Minibinder substitutions against a DUF386 domain-containing protein

The binder covered a surface of strands and neighbouring loops on a DUF386 domain-containing protein from Paenibacillaceae, where hydrophobic side chains lie among acidic and basic ones. Every structure and binding effect described here was computed rather than measured.

Target sequence: MIFGDSSKLATREFEIVHPVLREALLRLERTDLKALAPGKYEWDGDRVFLLIQELETAPKTDKKLESHERYVDIQYLIDGEEVIGYARRSSDHIVCQDELESKDFALYEDPAVEMDLLLKPGMFAVFFPADLHRPGVSGIVPGKIKKAVVKISCDLL

Starting binder, 63 residues: PRYQILKIEPLFESGQEFAIVSARDLETGEVFRLLFPAEDVDNLTDEERQALEDGAIARLNAQ

Backbone model:
């Protein structure tokens, strides 16, 4: 998992990030994301694509931890405030729904230990297949958010 | 008609199911892929499917 801020992409720690990930982050920074309507936008066919989403955040109890096996997620907050739960995958995690083969997601029961990532506009988190994440959680108050999710095929990394 | 609906498919992302509605602009040939919150997109009723199609066309017409 990588947790960062797009305002700091010209720093040393981002020079060592995989070139495909770094280019996707730079493209997010240069794109007028607020002007894009909710939709799917192909950057490199099905290998790299952007999802623009508008949704309302909800209490943690209404959300599940999820994972993906075929794609890496860059989750980038455009507007509002979002909490994303994070857990490193371990043998103790219990799968409650497995759609990996057909839809590239699995859902998990709540773990004993989880970290909360508070995102403000311009902040992002990168989740790899070994990272579990609980997106769309409300901060202090439930609210509307706009977010970008870049999906990058693991074949490119 | 200006837009042709090509397909509706499920997407699970951000802890939520969405429908991706693909539509072609028949004047330009451009394809748009619009996202809508939805449930059980693999088993839409005719009414639910029509509502998604109408919503997509309305959004495209509104720019």
């Amino acid at each position: 998992m990588i947790f960062g801020d797009s305002s700091k992409l010209a720093t040393r720690e981002f020079e060592i990030v995989h070139p495909v990930l770094r280019e996707a982050l730079l493209r997010l920074e240069r794109t007028d994301l607020k002007a894009l309507a909710p939709g799917k936008y192909e950057w490199d066919g099905d290998r790299v694509f952007l999802l623009i989403q508008e949704l309302e955040t909800a209490p943690k109890t209404d959300k599940k931890l999820e994972s993906h096996e075929r794609y890496v997620d860059i989750q980038y907050l455009i507007d509002g405030e979002e909490v994303i739960g994070y857990a490193r995958r371990s043998s103790d995690h219990i799968v409650c729904q497995d759609e990996l083969e057909s839809k590239d997601f699995a859902l998990y029961e709540d773990p004993a230990v989880e970290m909360d990532l508070l995102l403000k506009p311009g902040m992002f988190a990168v989740f790899f297949p070994a990272d579990l994440h609980r997106p769309g959680v409300s901060g202090i108050v439930p609210g509307k958010i706009k977010k970008a999710v870049v999906k990058i095929s693991c074949d490119l990394l | 008609p200006r837009y042709q609906i090509l397909k509706i498919e499920p997407l699970f992302e951000s802890g939520q199911e969405f429908a991706i509605v693909s539509a072609r602009d028949l004047e330009t040939g451009e394809v748009f892929r619009l996202l809508f919150p939805a449930e059980d997109v693999d088993n839409l009723t005719d009414e639910e499917r029509q509502a998604l199609e109408d919503g997509a066309i309305a959004r495209l017409n509104a720019q």

Binder residues 11 to 15, the end of the first strand and the following loop, lay against target L51, Q53, E66, F105, L107, V149 and K151. Binder R33 and L35 made backbone hydrogen bonds with target K40 and P38.

Trial 1. L34P was predicted to improve binding. Both leucine and proline at this binder loop position only grazed target P38 and G39, so contacts did not explain the gain. Proline may have stiffened the backbone between R33 and L35. The substitution was carried forward.

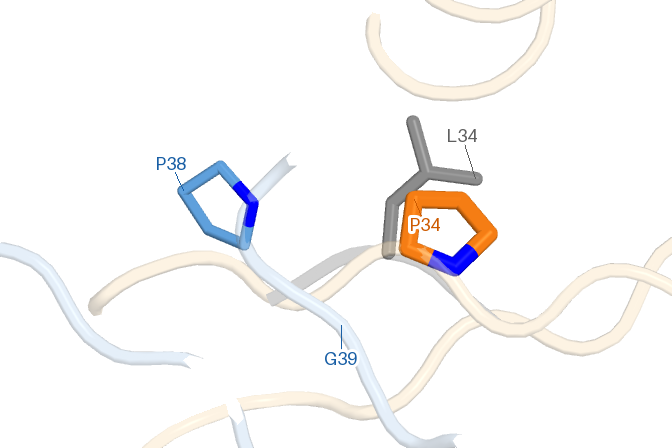
L34P beside target P38 and G39, with the old side chain gray, the new one orange and target residues blue. Dashes in these pictures mark polar contacts in a single prediction; some don't hold up in repeat predictions, and the text doesn't count them.

Trial 2. E13L brought a large predicted impairment. Leucine kept this first-strand position against target L51, Q53 and V149, but gave up the salt bridge to K151 and hydrogen bond to Q75. Binder L35 and R59 also lost their bonds to target P38, and binder D42 its bridge to target K103. In this background, removing a charge near target E66 and D73 apparently did not offset those losses.

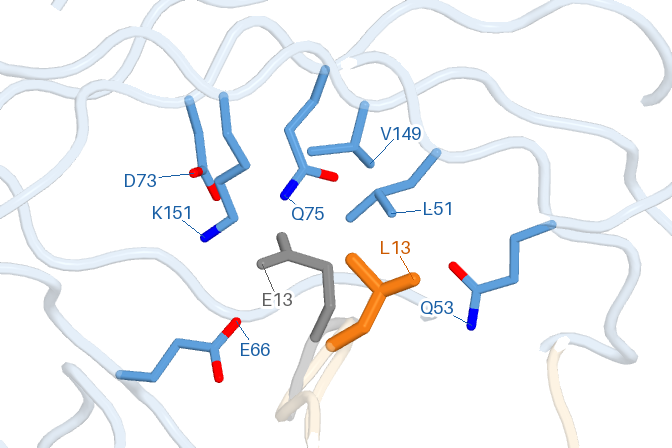
E13L among target L51, Q53, Q75, V149 and K151.

Trial 3. The F18Y, L35K and R59Y variant probably bound far worse. Binder F18 had rested on target Q53, while L35 and the helix residue R59 had hydrogen-bonded to the P38 backbone. No reliable pose emerged, so the responsible change could not be identified.

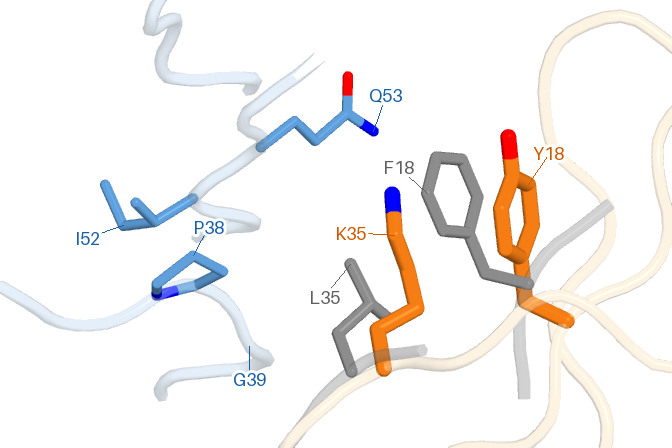
L35K and F18Y with target P38, G39, I52 and Q53.

Trial 4. With E13Q, G15K and F18V, predicted binding worsened. The binder shifted: Q13 left target L51 and V149 for H68, K103 and D104, though it still reached K151. Binder K15 took over target F105 and L107 from F12, and V18 made no lasting contact. The new arrangement seemed a poorer fit.

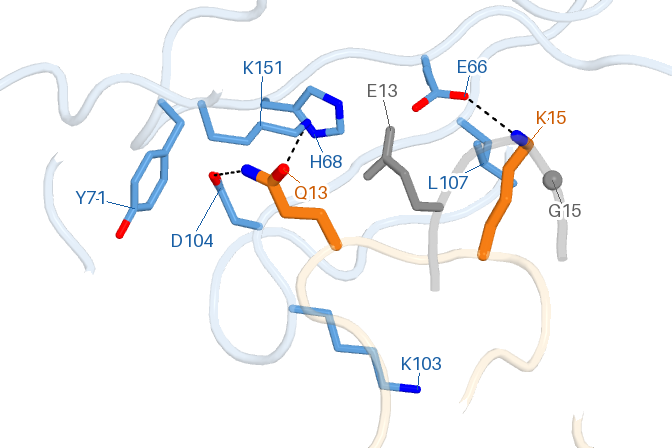
E13Q and G15K near target H68, K103, D104 and L107, with the old binder laid onto the new pose.

Trial 5. P10S, F12Y and E13D together gave a probable improvement. The shorter D13 kept the bridge to target K151 and hydrogen-bonded to Q53 instead of Q75. Binder Y12 stayed on target F105 and L107, S10 only brushed K103, and binder Q16 and F18 gained contact with target L55. The shorter acid may have seated the strand more closely, but no substitution was isolated. All three joined the best design so far.

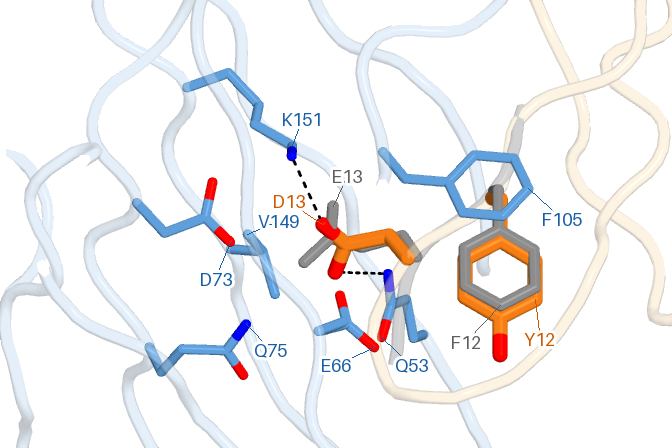
E13D and F12Y near target Q53, Q75, F105 and K151.

Trial 6. The R33Q variant probably bound about as well as the best design so far. Glutamine lost this loop's salt bridge to target E42 but kept the backbone bond and packing with K40, suggesting that the bridge contributed little. R33 was retained.

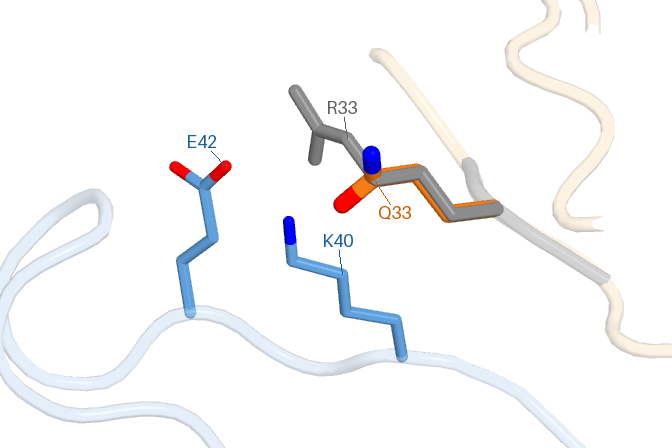
R33Q beside target K40 and E42.

Trial 7. For S14K, R33A and D42A, predicted binding fell sharply. The complex could not be modelled with confidence. The changes removed the serine that hydrogen-bonded to target Q53 and K147 and the salt bridges to target E42 and K103. A lysine beside K147 might be both crowded and repelled, though it was not tested alone.

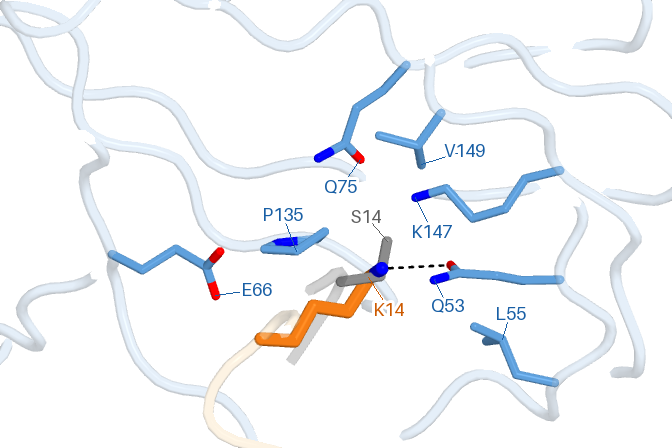
S14K with target Q53, P135 and K147.

Trial 8. Y12F, D13E and P34I amounted to a probable impairment. Binder F12 still lay on target F105 and L107, while E13 traded the Q53 hydrogen bond back for Q75. Binder I34 hardly met the target, yet L35 and R59 lost their bonds to target P38. That fitted a structural role for proline, although part of trial 5 was undone too.

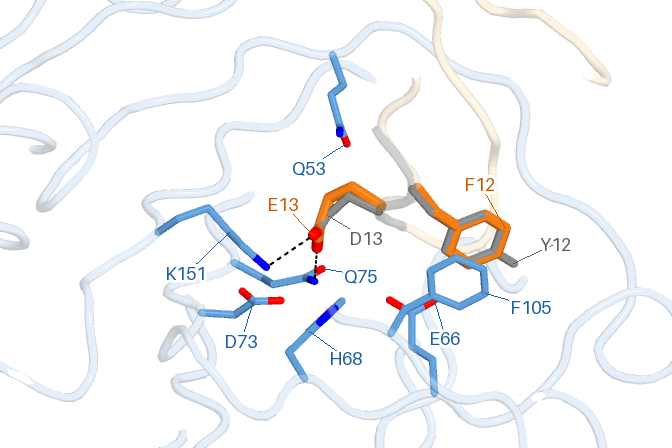
D13E and Y12F near target Q53, Q75, F105 and K151.

Trial 9. The D13R, F18M and L35Y variant was expected to bind far worse. Binder R13 paired with target D73 but sat near K147 and K151, where repulsion was likely. M18 lost touch with the target, and the larger Y35 bonded to the backbone of target I52 rather than P38. Binder S14 also lost its bond to target Q53.

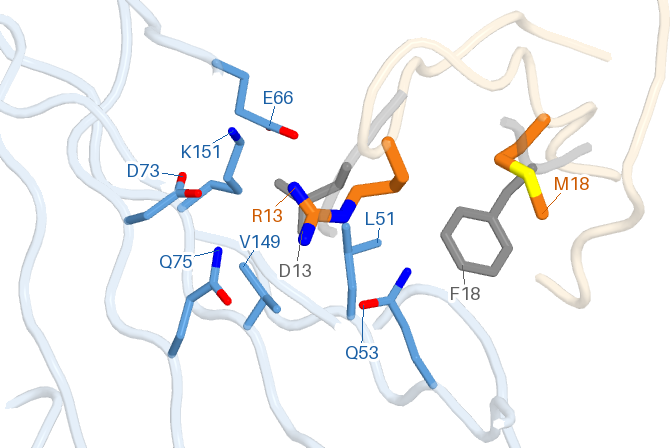
D13R and F18M near target Q53, D73 and K151.

Trial 10. Under D13E, F18Y and R49I, computed binding worsened. Binder E13 again bonded to target Q75 rather than Q53, and both Y18 and Q16 were off target L55. Helix position 49 made no steady contact with either side chain. Losing the contacts gained in trial 5 was a plausible cause.

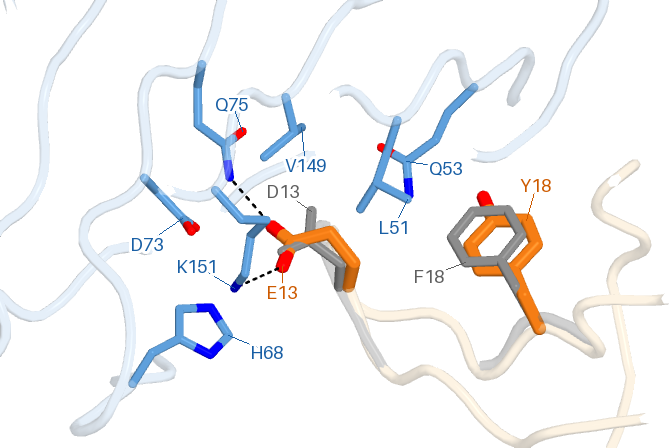
D13E and F18Y near target Q53, Q75 and K151.

Trial 11. S10D, D13N and F18L gave a large predicted loss. Binder D10 gained a salt bridge to target K103, while neutral N13 reached Q53 and K151 through hydrogen bonds alone. Binder L18 kept target Q53 but lost L55, as did Q16. The added bridge apparently could not make up for the weaker link to K151 and the lost packing.

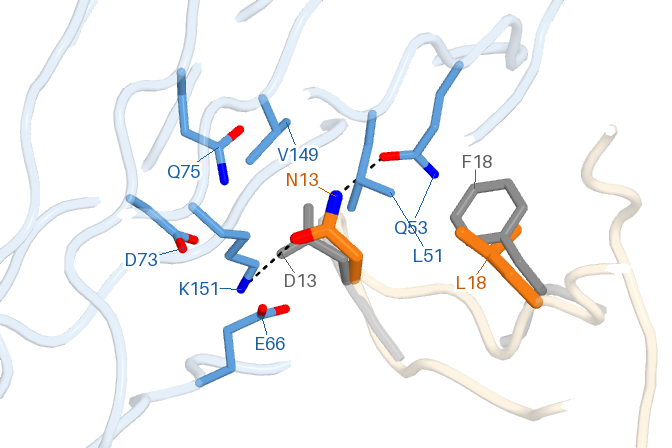
D13N and F18L near target L51, Q53 and K151.

Trial 12. The S14T, R33Q and P34L variant probably bound much worse. Binder T14 touched target L55 and kept the Q53 hydrogen bond, but lost the one to K147. Binder Q16 and F18 left L55, and I20 left target K40. Since R33Q alone had changed little, the likelier causes were the branched threonine and the removal of proline, whose replacement barely reached the target.

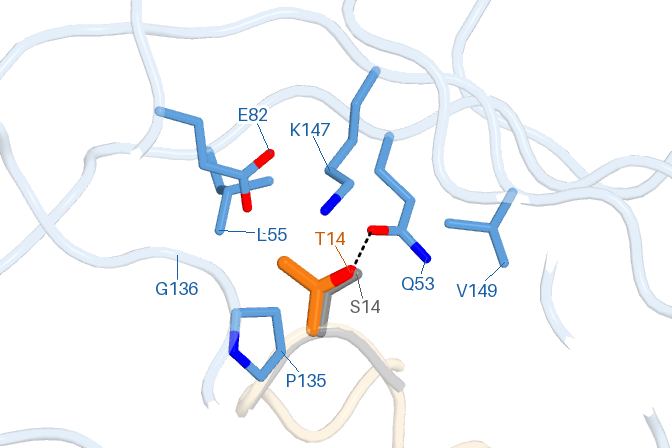
S14T among target Q53, L55, P135 and K147.

Trial 13. Predicted binding declined with S14E, I20V and R59S. Binder E14 formed a salt bridge with target K147 and a bond to Q75, but gave up Q53 and approached the acidic D73 and E82. Binder V20 still touched target K40, whereas S59 no longer reached P38. Charge repulsion and the lost helix contact could each have contributed.

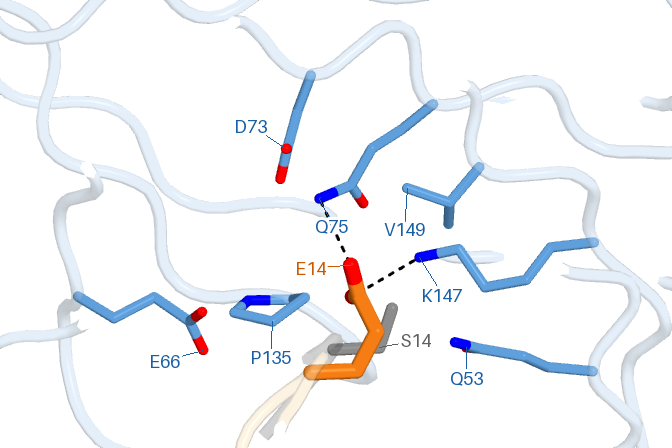
S14E near target Q53, D73, Q75 and K147.

Trial 14. D13L, E17W and F18N produced a probable improvement. Binder L13 lost the bridge to target K151, but nestled against L51, Q53 and V149 and bonded to Q53 through its backbone. On the second strand, W17 covered target K103 and F105, where glutamate had scarcely touched, and N18 hydrogen-bonded to Q53. Binder S14 gained target L55 and a backbone bond to K63. Leucine had fared badly in trial 2, so its value here probably depended on its new neighbours. All three were carried forward.

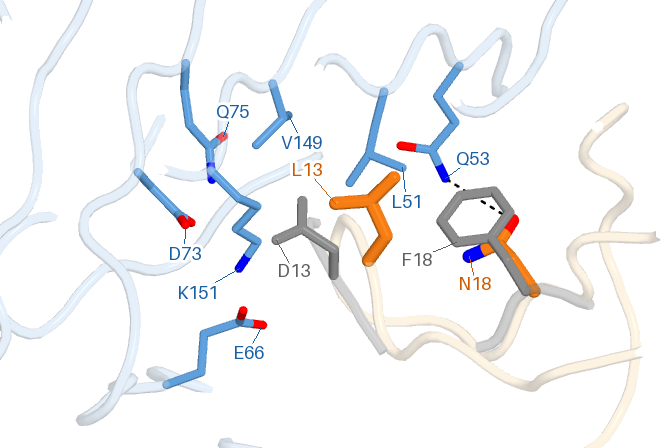
D13L and F18N near target L51, Q53, V149 and K151.

Trial 15. The G15W, W17I and I20Q variant was predicted to bind far worse. Binder W15 reached from its loop to target K63, K64 and L107, while Y12 lost L107 and E66. Binder I17 lost the tryptophan's hold on target K103 and F105, and Q20 stayed on K40. Bulk at position 15 seemed a poor exchange for the aromatic contacts it cost nearby.

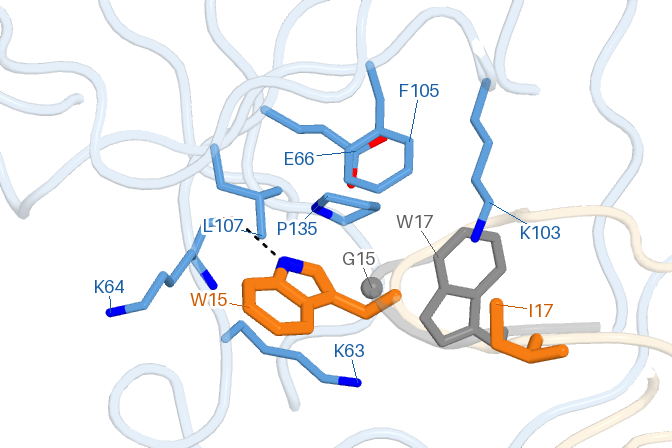
G15W and W17I near target K63, K64, K103, F105 and L107.

Trial 16. With L13M, I20R and D40W, predicted binding dropped steeply. No dependable pose was found. The changes replaced the leucine against target L51 and V149, put a positive charge at a position facing target K40, and removed binder D40's salt bridge to target K103. Their separate effects remained unknown.

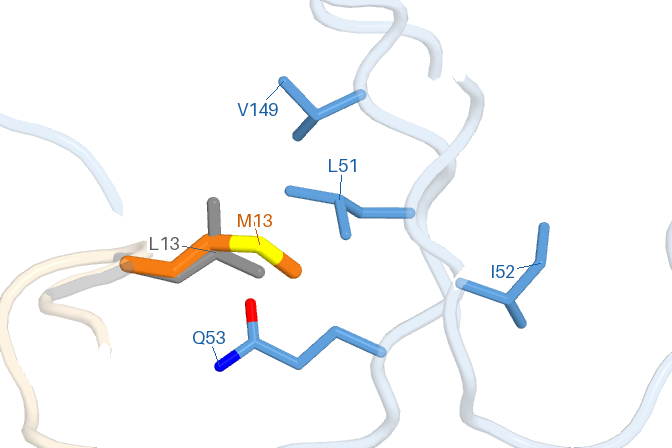
L13M with target L51, Q53 and V149.

Trial 17. Y12E, G15S and R33W were probably a wash. Binder E12 kept target F105 but lost L107 and sat near the like-charged E66. Binder S15 gained a bond to the target K64 backbone, and W33 kept the K40 backbone bond without the E42 salt bridge. Binder N18 lost its bond to target Q53. Gains may have balanced losses, and the best design so far stood.

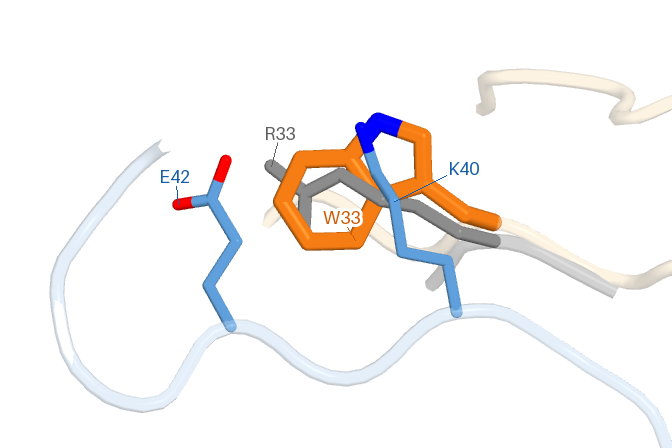
R33W beside target K40 and E42.

Trial 18. The R33L, P34K and L35Q variant probably bound far worse. Binder L33 kept its backbone bond to target K40, and K34 only skimmed the target. Binder Q35 reached target Q53, but both it and R59 lost their bonds to P38. As position 33 had tolerated other side chains, the changes at 34 and 35 were the likelier causes.

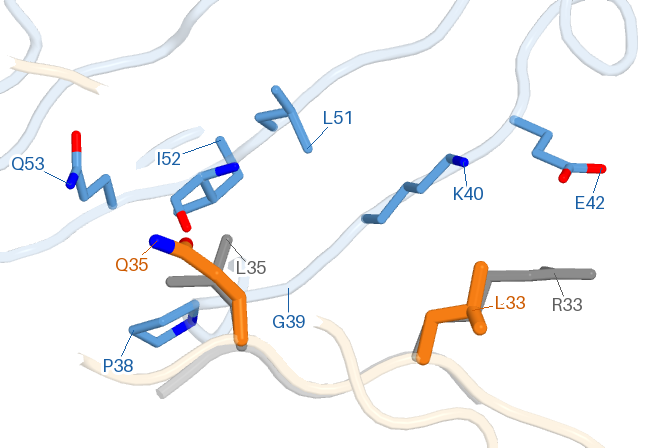
L35Q and R33L near target P38, G39, K40 and Q53.

Trial 19. L13I weakened predicted binding. Isoleucine still touched target L51 and V149 and added K151, but lost its packing and backbone bond with Q53. Binder S14 lost target L55 and K63. Branching next to the backbone may have displaced the strand and loop, so L13 stayed.

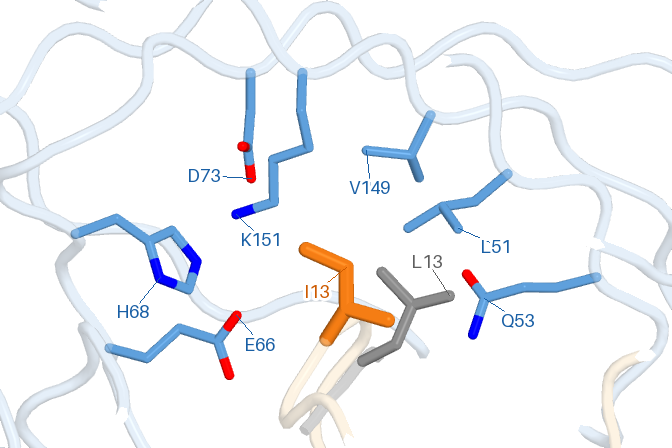
L13I among target L51, Q53, V149 and K151.

The best design overall came from trial 14 and carried P10S, F12Y, E13L, E17W, F18N and L34P. It was predicted to bind far better than the start, with a confidently modelled interface.

Final binder: PRYQILKIESLYLSGQWNAIVSARDLETGEVFRPLFPAEDVDNLTDEERQALEDGAIARLNAQ

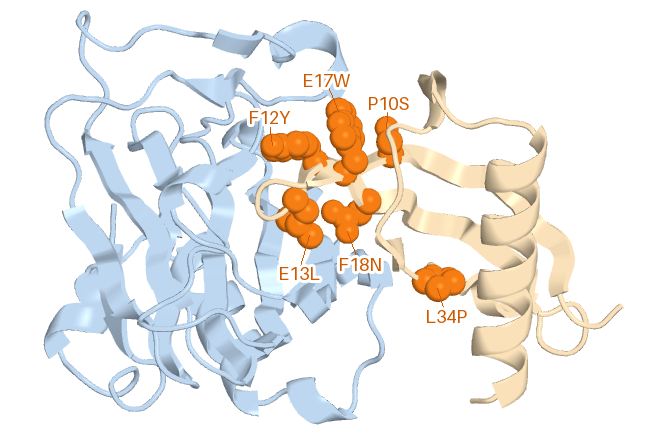
The final complex, with the target pale blue, the binder pale orange and side chains that differ from the start as orange spheres.

The predictions favored a first strand seated on target L51, Q53 and V149. Binder position 13 suited aspartate, bridging to target K151, or leucine when W17 and N18 accompanied it. Leucine in the earlier background and isoleucine in the later one did worse. Small serine at 14 bonded to target Q53 and K147, and every variant with something larger there lost ground. Aromatics at 12 and 17 covered target F105, L107 and K103, although glutamate at 12 was tolerated in one combination. Asparagine at 18 supplied a further bond to Q53.

Along target P38 to K40, the predictions favored preserving backbone hydrogen bonds, with proline at binder 34, leucine at 35 and arginine at 59, while the side chain at 33 was forgiving. They also favored keeping I20 against target K40 and acids at 40 and 42 facing target K103. They counselled against positive charge at 13 or 14, bulk at 15, and changes that loosened the bonds to target P38. Most of these preferences came from combined substitutions and remain inferences.